The target is a Marinobacter cold-shock protein, or possibly one domain of it: MNDTASDWNEEFMKGKVLHFDPDTKAGLIKDHRGAEFPFSDDQVISSEDVQTGDEVNFRPKGSKKGPFASQIVPLTSGHKSATG

The starting binder is an antibody Fv: VH: DVQLQESGPSLVKPSQTLSLTCSVTGDSSAADIFSWIRKFPGNRLEYMGYVFSKKDTVYNPSLKSRISITRDTSKNQYYLDLNSVTTEDTATYYCANLQLNYWGQGTLVTVSA VL: DIVLTQSPATLSVTPGNSVSLSCRASQSVGKVLHWYQQKSHESPRLLIKYASELESGIPSRFSGSGSGTDFTLSINSVETEDFGMYFCQQSDDLPKTFGGGTKLEIK

Co-folded model of the target and the binder:
Amino acid sequence: MNDTASDWNEEFMKGKVLHFDPDTKAGLIKDHRGAEFPFSDDQVISSEDVQTGDEVNFRPKGSKKGPFASQIVPLTSGHKSATG
Amino acid sequence: DVQLQESGPSLVKPSQTLSLTCSVTGDSSAADIFSWIRKFPGNRLEYMGYVFSKKDTVYNPSLKSRISITRDTSKNQYYLDLNSVTTEDTATYYCANLQLNYWGQGTLVTVSA
Amino acid sequence: DIVLTQSPATLSVTPGNSVSLSCRASQSVGKVLHWYQQKSHESPRLLIKYASELESGIPSRFSGSGSGTDFTLSINSVETEDFGMYFCQQSDDLPKTFGGGTKLEIK
């Protein structure tokens, strides 16, 4: 069976948030292969906003404009330097 | 379906600012990111950059002091400003999505005195 | 900047024959290397993404291979509509860069 490393498929993948703009609620995730997945905040399954550098699980979806990230689950979201 | 179309002047004088618009029509979202690319005479392609947000842009360092890429999300338009142009900026200018799999038709801009 | 060097600059082929086009990167780009076709008076068309993944709608006679610094685009049984320019493009490191192109022409 051929190994399909990148997935158009229904499986979750891991990636890192490269950009996030809390004003526009839009962002960009890059996976470990270097694939780039735009996303809207409404796809983030978390009570907190993601930040640049956060590692996430997400489901890639295809579109005519290229792939985008859906069902985004932060793996290590939260404060980078919590003191309180 | 998504359509990209570049527009702006076809002739610009040296030392002026080249200003182009990329109009995006069809099924698009606020998460979409669009880039500018140019093709020089002789078939050399140069990636120019993209805008993610007002404070988060990615520019080719070769253009960093002269380039500005902005967007108007209400109009679904993306703008290229290239300052202080010379004849070496003569090229066909394209807009494309971030993954570079959807491209506009391109617009030829000639820089000539 | 990562320099992509394509060879040969021009490749003449009789339709029906197979060809391979080379792209070499000045440093490793992993598999983040893409291939485009551009015909006269048209915009670039993505053929292969991530070194070996065929873009939707592209004929299966196109294929890609490689990783790191050495990449190949192969066209099995070239058809007359395949003639034009071919570019590789890397998105591993900023700025994104293109190769100088290979012109595929009829022999």
């Amino acid at each position: 069976m051929n190994d399909t490393a990148s997935d158009w498929n229904e499986e979750f993948m891991k990636g890192k948030v490269l950009h996030f703009d809390p004003d526009t609620k839009a962002g960009l995730i890059k996976d470990h292969r270097g694939a780039e997945f735009p996303f809207s905040d409404d796809q983030v399954i978390s009570s907190e906003d993601v930040q640049t550098g956060d590692e996430v699980n997400f489901r890639p979806k295809g579109s005519k404009k290229g792939p985008f990230a859906s069902q985004i689950v932060p793996l290590t979201s939260g404060h980078k330097s919590a003191t309180g | 379906d998504v359509q990209l179309q570049e527009s702006g002047p076809s002739l610009v004088k040296p030392s002026q600012t080249l200003s182009l618009t990329c109009s995006v029509t069809g099924d698009s979202s606020a998460a979409d990111i669009f880039s500018w690319i140019r093709k020089f005479p002789g078939n050399r392609l140069e990636y120019m950059g993209y805008v993610f947000s007002k404070k988060d842009t990615v520019y080719n360092p070769s253009l960093k002091s002269r380039i500005s890429i902005t967007r108007d999300t209400s109009k679904n338009q993306y703008y290229l400003d290239l300052n202080s142009v010379t004849t070496e900026d003569t090229a066909t200018y394209y807009c494309a999505n971030l993954q570079l799999n959807y491209w506009g038709q391109g617009t030829l801009v000639t820089v000539s005195a | 900047d990562i320099v992509l060097t394509q060879s040969p600059a021009t490749l003449s082929v009789t339709p029906g024959n197979s060809v391979s086009l080379s792209c070499r990167a000045s440093q490793s780009v992993g598999k983040v290397l893409h291939w485009y076709q551009q015909k006269s008076h048209e915009s670039p068309r993505l053929l292969i993404k991530y070194a070996s993944e065929l873009e939707s709608g592209i004929p299966s006679r196109f294929s890609g291979s490689g990783s790191g610094t050495d990449f190949t685009l192969s066209i099995n049984s070239v058809e007359t509509e395949d003639f034009g320019m071919y570019f590789c493009q890397q998105s591993d490191d900023l700025p994104k860069t293109f190769g100088g192109g290979t012109k595929l022409e009829i022999k």

The site spans target strands carrying His19 to Asp21, Ala26 to Leu28, Gly34 to Ser40 and Pro67, with loops contributing Arg33, Lys64 and Lys65. Numbering is sequential along each chain, and residues labelled heavy or light belong to the antibody. All structures and binding effects are computed, and only experiments could confirm them. Each design is compared with the reference, the best design so far.

The first design changes heavy Phe52 to Ile in CDR-H2, where the ring lies against target His19 to Asp21, Ala26 and Gly27. The predicted effect is negative, and no reliable pose emerges. Isoleucine branches close to the backbone and may fit this surface poorly.

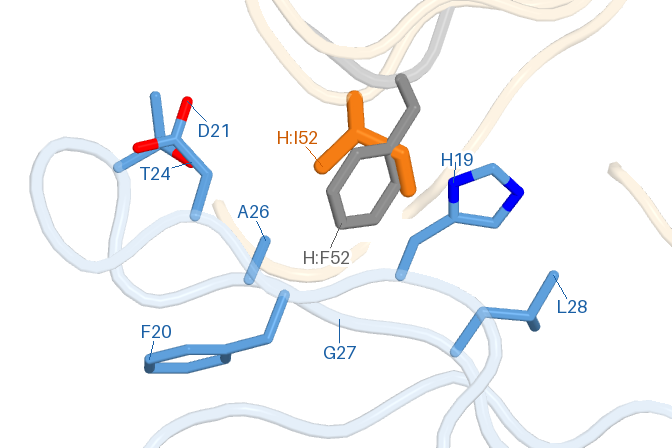
Heavy Phe52 to Ile near target His19, Ala26 and Gly27, with the old side chain gray, the new one orange and target residues blue. These views use one predicted model apiece and draw its polar contacts as dashes; a bond that most other predictions lack is treated as absent in the text.

Substituting heavy Ser28 to Tyr alters a CDR-H1 residue that grazes target Lys65. Predicted binding is essentially unchanged, and the reference stands. The larger ring also only brushes the lysine, apparently adding little.

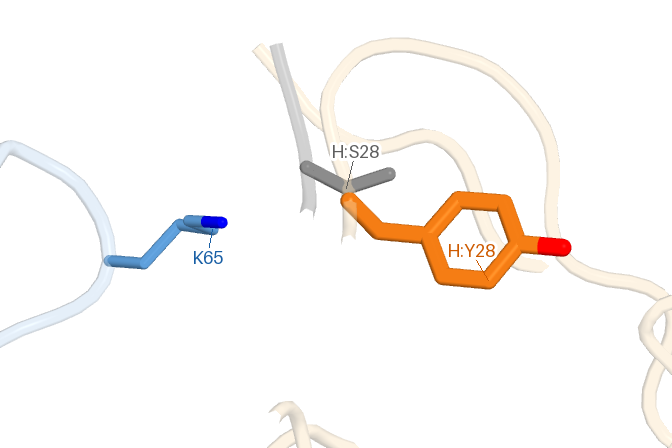
Heavy Ser28 to Tyr beside target Lys65.

The next design combines heavy Asn101 to Asp and heavy Tyr102 to Ser in CDR-H3. The asparagine has no stable contact, while the tyrosine rests on target Lys64 and Lys65 and hydrogen-bonds to the Lys64 backbone. The pair is expected to hurt, and the model cannot place the binder confidently. Losing the ring is a plausible cause, but the added charge could also contribute.

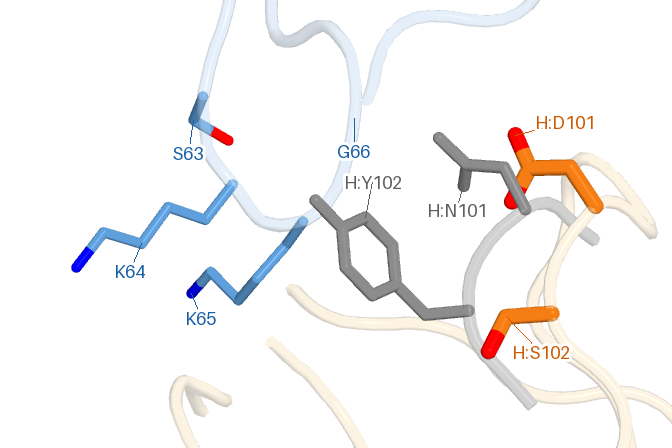
Heavy Asn101 to Asp and Tyr102 to Ser near target Ser63 to Gly66.

Heavy Val58 to Ser replaces a CDR-H2 residue at the edge of target His19. This design is expected to be a weaker binder and lacks a dependable pose. So slight a contact does not explain the loss.

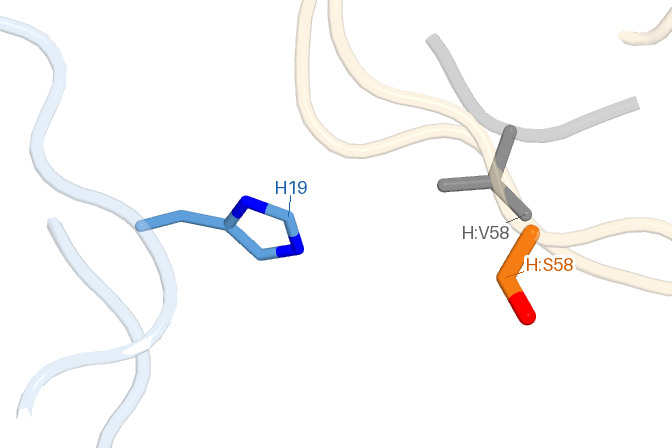
Heavy Val58 to Ser beside target His19.

Heavy Ala30 to Pro, in CDR-H1, comes with heavy Asp56 to Phe, in CDR-H2. The alanine skims target Ala26, and the aspartate contacts and hydrogen-bonds to target His19. The predicted effect is positive, and this design becomes the reference. Heavy Phe56 packs against His19, while heavy Pro30 lightly touches target Thr24 and Ala26. Heavy Phe34 gains contact with target Lys65, and heavy Leu98 trades target Leu28 for Pro38, although heavy Tyr50 and Tyr102 lose hydrogen bonds. Ring packing and a stiffer loop may both help, but their effects cannot be separated.

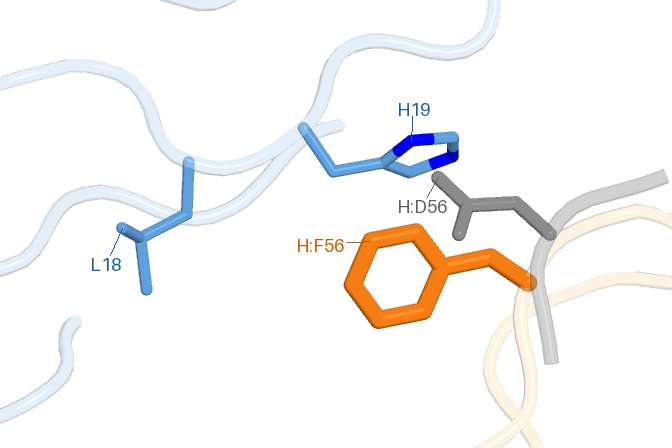
Heavy Asp56 to Phe near target Leu18 and His19.

Another design pairs heavy Asp32 to Leu with heavy Phe56 to Asp. The CDR-H1 aspartate forms a salt bridge with target Lys65, and the phenylalanine covers target His19. Together they are predicted to be severely damaging, with no credible pose. Losing the charge pair, the ring or both could be responsible.

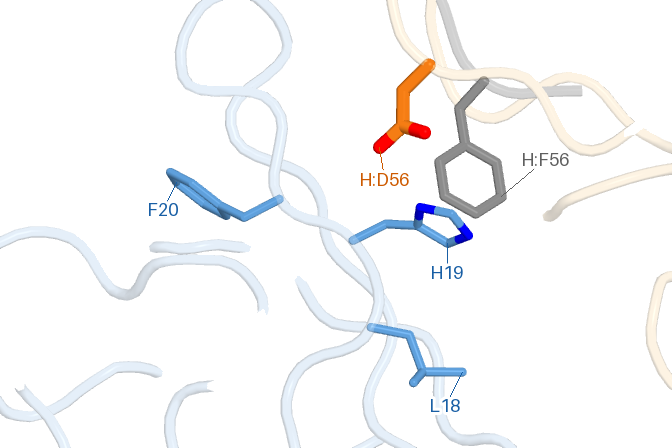
Heavy Phe56 to Asp near target Leu18, His19 and Phe20.

In CDR-H2, heavy Ser53 to Arg replaces a hydrogen-bond partner of target Asp21. The predicted effect is strongly negative, and the binding geometry is uncertain. Although arginine complements aspartate in charge, it may be too long for a space that suits serine.

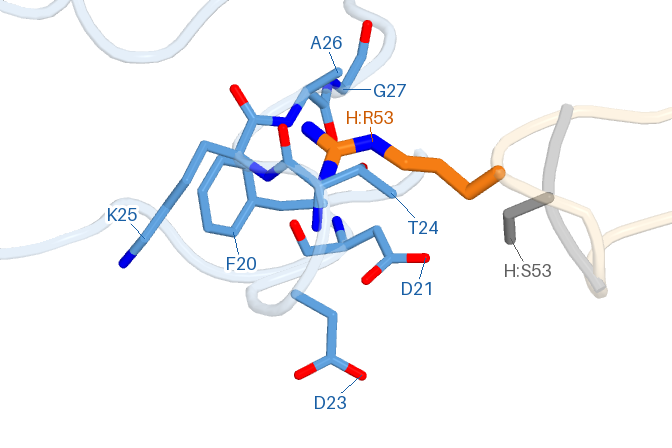
Heavy Ser53 to Arg, overlaid on the reference pose, near target Asp21, Asp23 and Thr24.

Heavy Phe34 to Ser removes a CDR-H1 ring that lies against target Lys65. The substitution is expected to hurt. Serine makes no lasting contact, and the pose shifts. Some new packing appears, but Lys65 loses its salt bridge to heavy Asp32 and its hydrogen bonds with heavy Asp27 and Asn97. The ring probably helps hold the lysine among these partners.

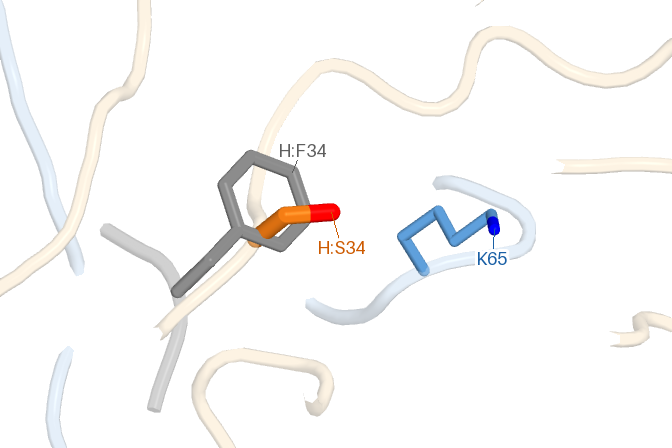
Heavy Phe34 to Ser beside target Lys65.

Heavy Asn101 to Met changes the CDR-H3 residue that has no stable target contact, this time alone. It is predicted to be advantageous and is carried into the reference. Methionine reaches target Pro67, whose backbone gains a hydrogen bond from heavy Gln99. Light Asp92 forms a backbone hydrogen bond with target Lys30, and light Lys96 a salt bridge with target Glu36. A flexible nonpolar chain on the proline ring may settle the surrounding interface.

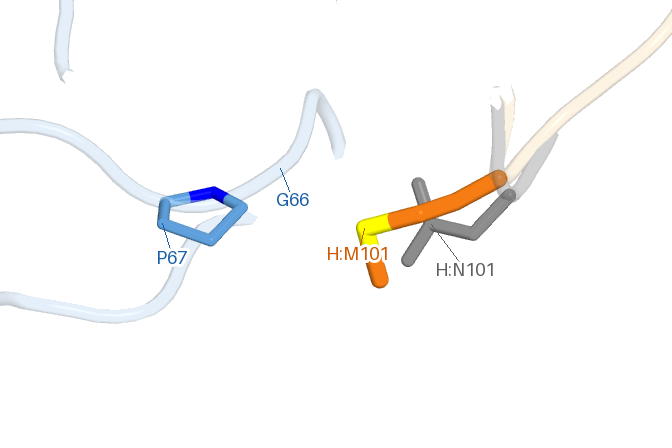
Heavy Asn101 to Met near target Gly66 and Pro67.

Heavy Phe52 to Leu replaces the ring now contacting target His19, Ala26 and Gly27. The result is expected to be a stronger binder and becomes the reference. Leucine keeps the packing on Ala26 and Gly27 and gives up His19. Branching farther from the backbone, it may fit where isoleucine does not, although isoleucine was tried without the substitutions since adopted.

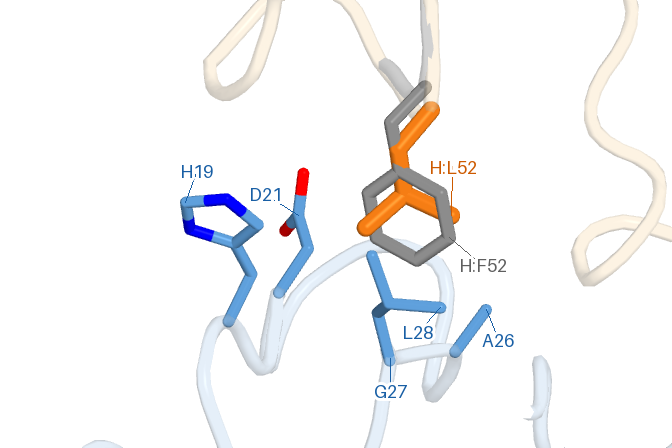
Heavy Phe52 to Leu near target His19, Ala26 and Gly27.

Heavy Leu52 to Gly removes the side chain covering target Ala26 and Gly27. This is expected to hurt badly, and no trustworthy pose is found. These small target residues probably need the binder to supply nonpolar bulk, and glycine may also loosen the loop.

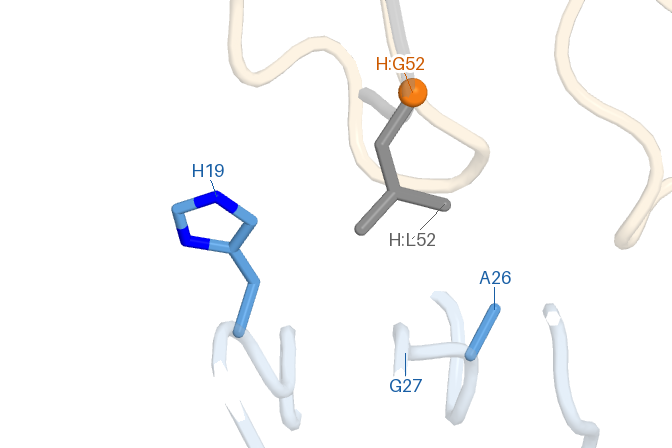
Heavy Leu52 to Gly, overlaid on the reference pose, near target His19, Ala26 and Gly27.

Heavy Phe56 to Ser is combined with heavy Leu98 to Met. The phenylalanine now spans target His19, Phe20 and Asp21, and the CDR-H3 leucine sits against target Glu36 and Pro38. The predicted effect is negative. Serine only grazes His19 and Asp21, whereas methionine keeps the leucine's contacts and adds target Leu28. Small gains elsewhere accompany the loss of the contact between heavy Pro30 and target Thr24. The missing ring seems the likelier cause, though neither substitution is isolated.

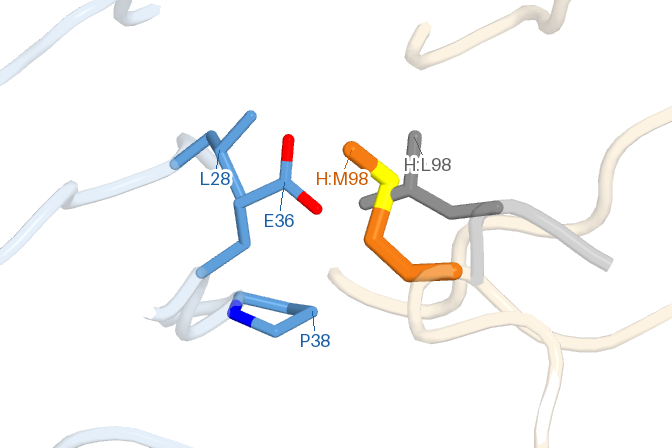
Heavy Leu98 to Met near target Leu28, Glu36 and Pro38.

A design spanning both chains makes heavy Phe56 to Leu and light Tyr50 to Asn. The former ring covers target His19 to Asp21, and the latter, in CDR-L2, meets target Arg33 and Ala35. A much weaker binder is expected, and its placement is unresolved. Either smaller side chain may fail to replace a broad aromatic surface.

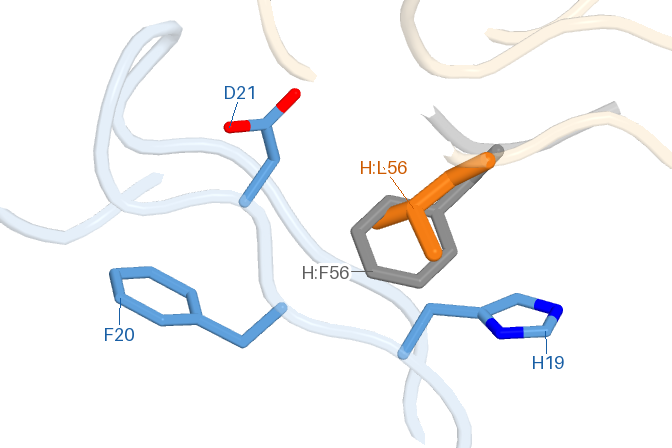
Heavy Phe56 to Leu near target His19, Phe20 and Asp21.

Light Ser91 to Leu enlarges a CDR-L3 residue in faint contact with target Lys30 and Gly34. It is predicted to be tolerated, with no clear gain, so the reference is kept. Leucine merely brushes Gly34 and seems to find no useful packing.

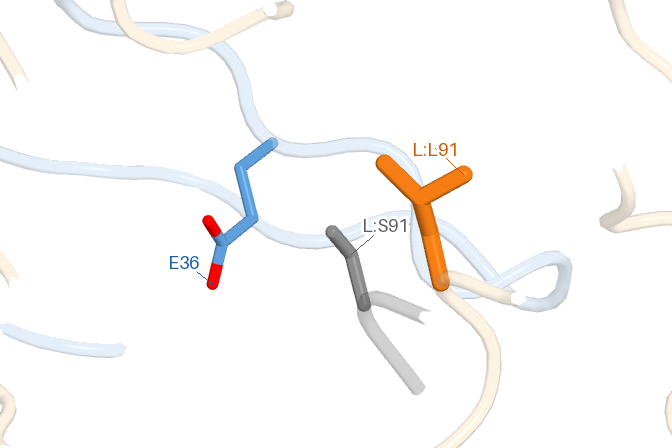
Light Ser91 to Leu, shown with target Glu36.

Heavy Leu98 to Glu puts a charge where leucine contacts target Glu36 and Pro38. The predicted effect is sharply negative. The new carboxylate lies close to that of Glu36, so repulsion probably compounds the loss of nonpolar packing.

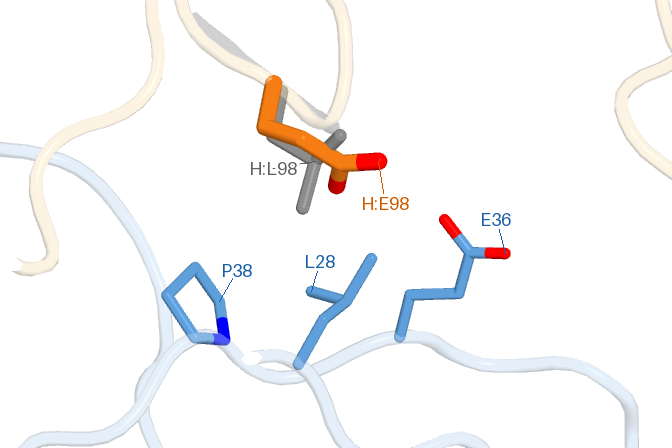
Heavy Leu98 to Glu near target Leu28, Glu36 and Pro38.

Within CDR-H1, heavy Pro30 to Ser accompanies heavy Asp32 to Leu. The proline rests on target Thr24, and the aspartate pairs with target Lys65. The combination is predicted to be highly damaging. Serine has no stable contact, leucine only skims target Pro38, Lys65, Gly66 and Phe68, and heavy Asn97 loses its hydrogen bond to the Lys65 backbone. Both designs with heavy Leu32 fare very poorly, suggesting that the salt bridge matters, but each carries a second substitution.

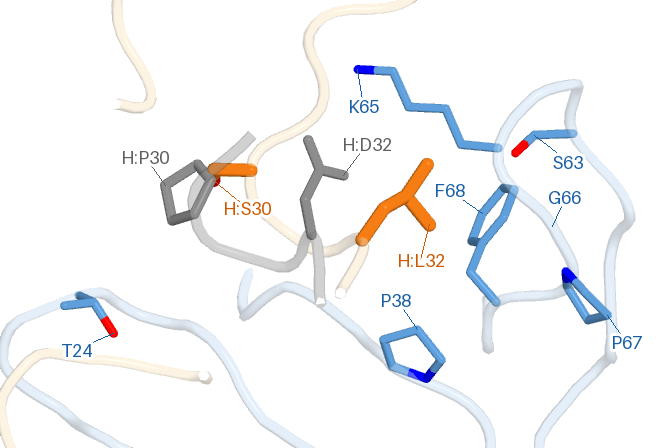
Heavy Pro30 to Ser and Asp32 to Leu near target Thr24, Pro38 and Lys65.

The best design overall carries heavy Ala30 to Pro, Phe52 to Leu, Asp56 to Phe and Asn101 to Met, with the light chain unchanged. It has a confidently modelled interface and is expected to be a much stronger binder than the start.

Its sequence is: VH: DVQLQESGPSLVKPSQTLSLTCSVTGDSSPADIFSWIRKFPGNRLEYMGYVLSKKFTVYNPSLKSRISITRDTSKNQYYLDLNSVTTEDTATYYCANLQLMYWGQGTLVTVSA VL: DIVLTQSPATLSVTPGNSVSLSCRASQSVGKVLHWYQQKSHESPRLLIKYASELESGIPSRFSGSGSGTDFTLSINSVETEDFGMYFCQQSDDLPKTFGGGTKLEIK

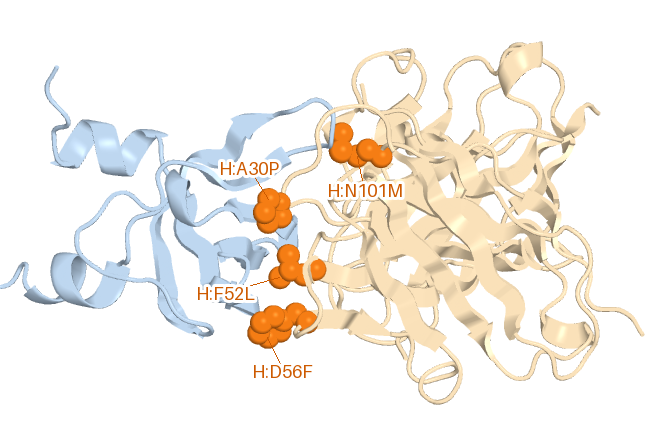
The final complex, with the target pale blue, the binder pale orange and the substituted side chains as orange spheres.

The predictions favor a binder that surrounds target Lys65 with an aromatic ring at heavy 34 and, on evidence from paired substitutions, an aspartate at heavy 32 and a tyrosine at heavy 102. Along the target strands they favor well-fitted nonpolar side chains: leucine at heavy 52 over Ala26 and Gly27, methionine at heavy 101 on Pro67, and an uncharged residue such as leucine at heavy 98 against Glu36 and Pro38. A small hydrogen-bonding residue at heavy 53 suits target Asp21, and valine is preferred to serine at heavy 58. Heavy Phe56 on target His19, heavy Pro30 by Thr24 and light Tyr50 on Arg33 and Ala35 appear favorable, though none is tested alone.

The predictions argue against an acid beside target Glu36, arginine at heavy 53, glycine or isoleucine at heavy 52, and shrinking the side chains around target Lys65. Added bulk at heavy 28 or light 91 brings no expected benefit.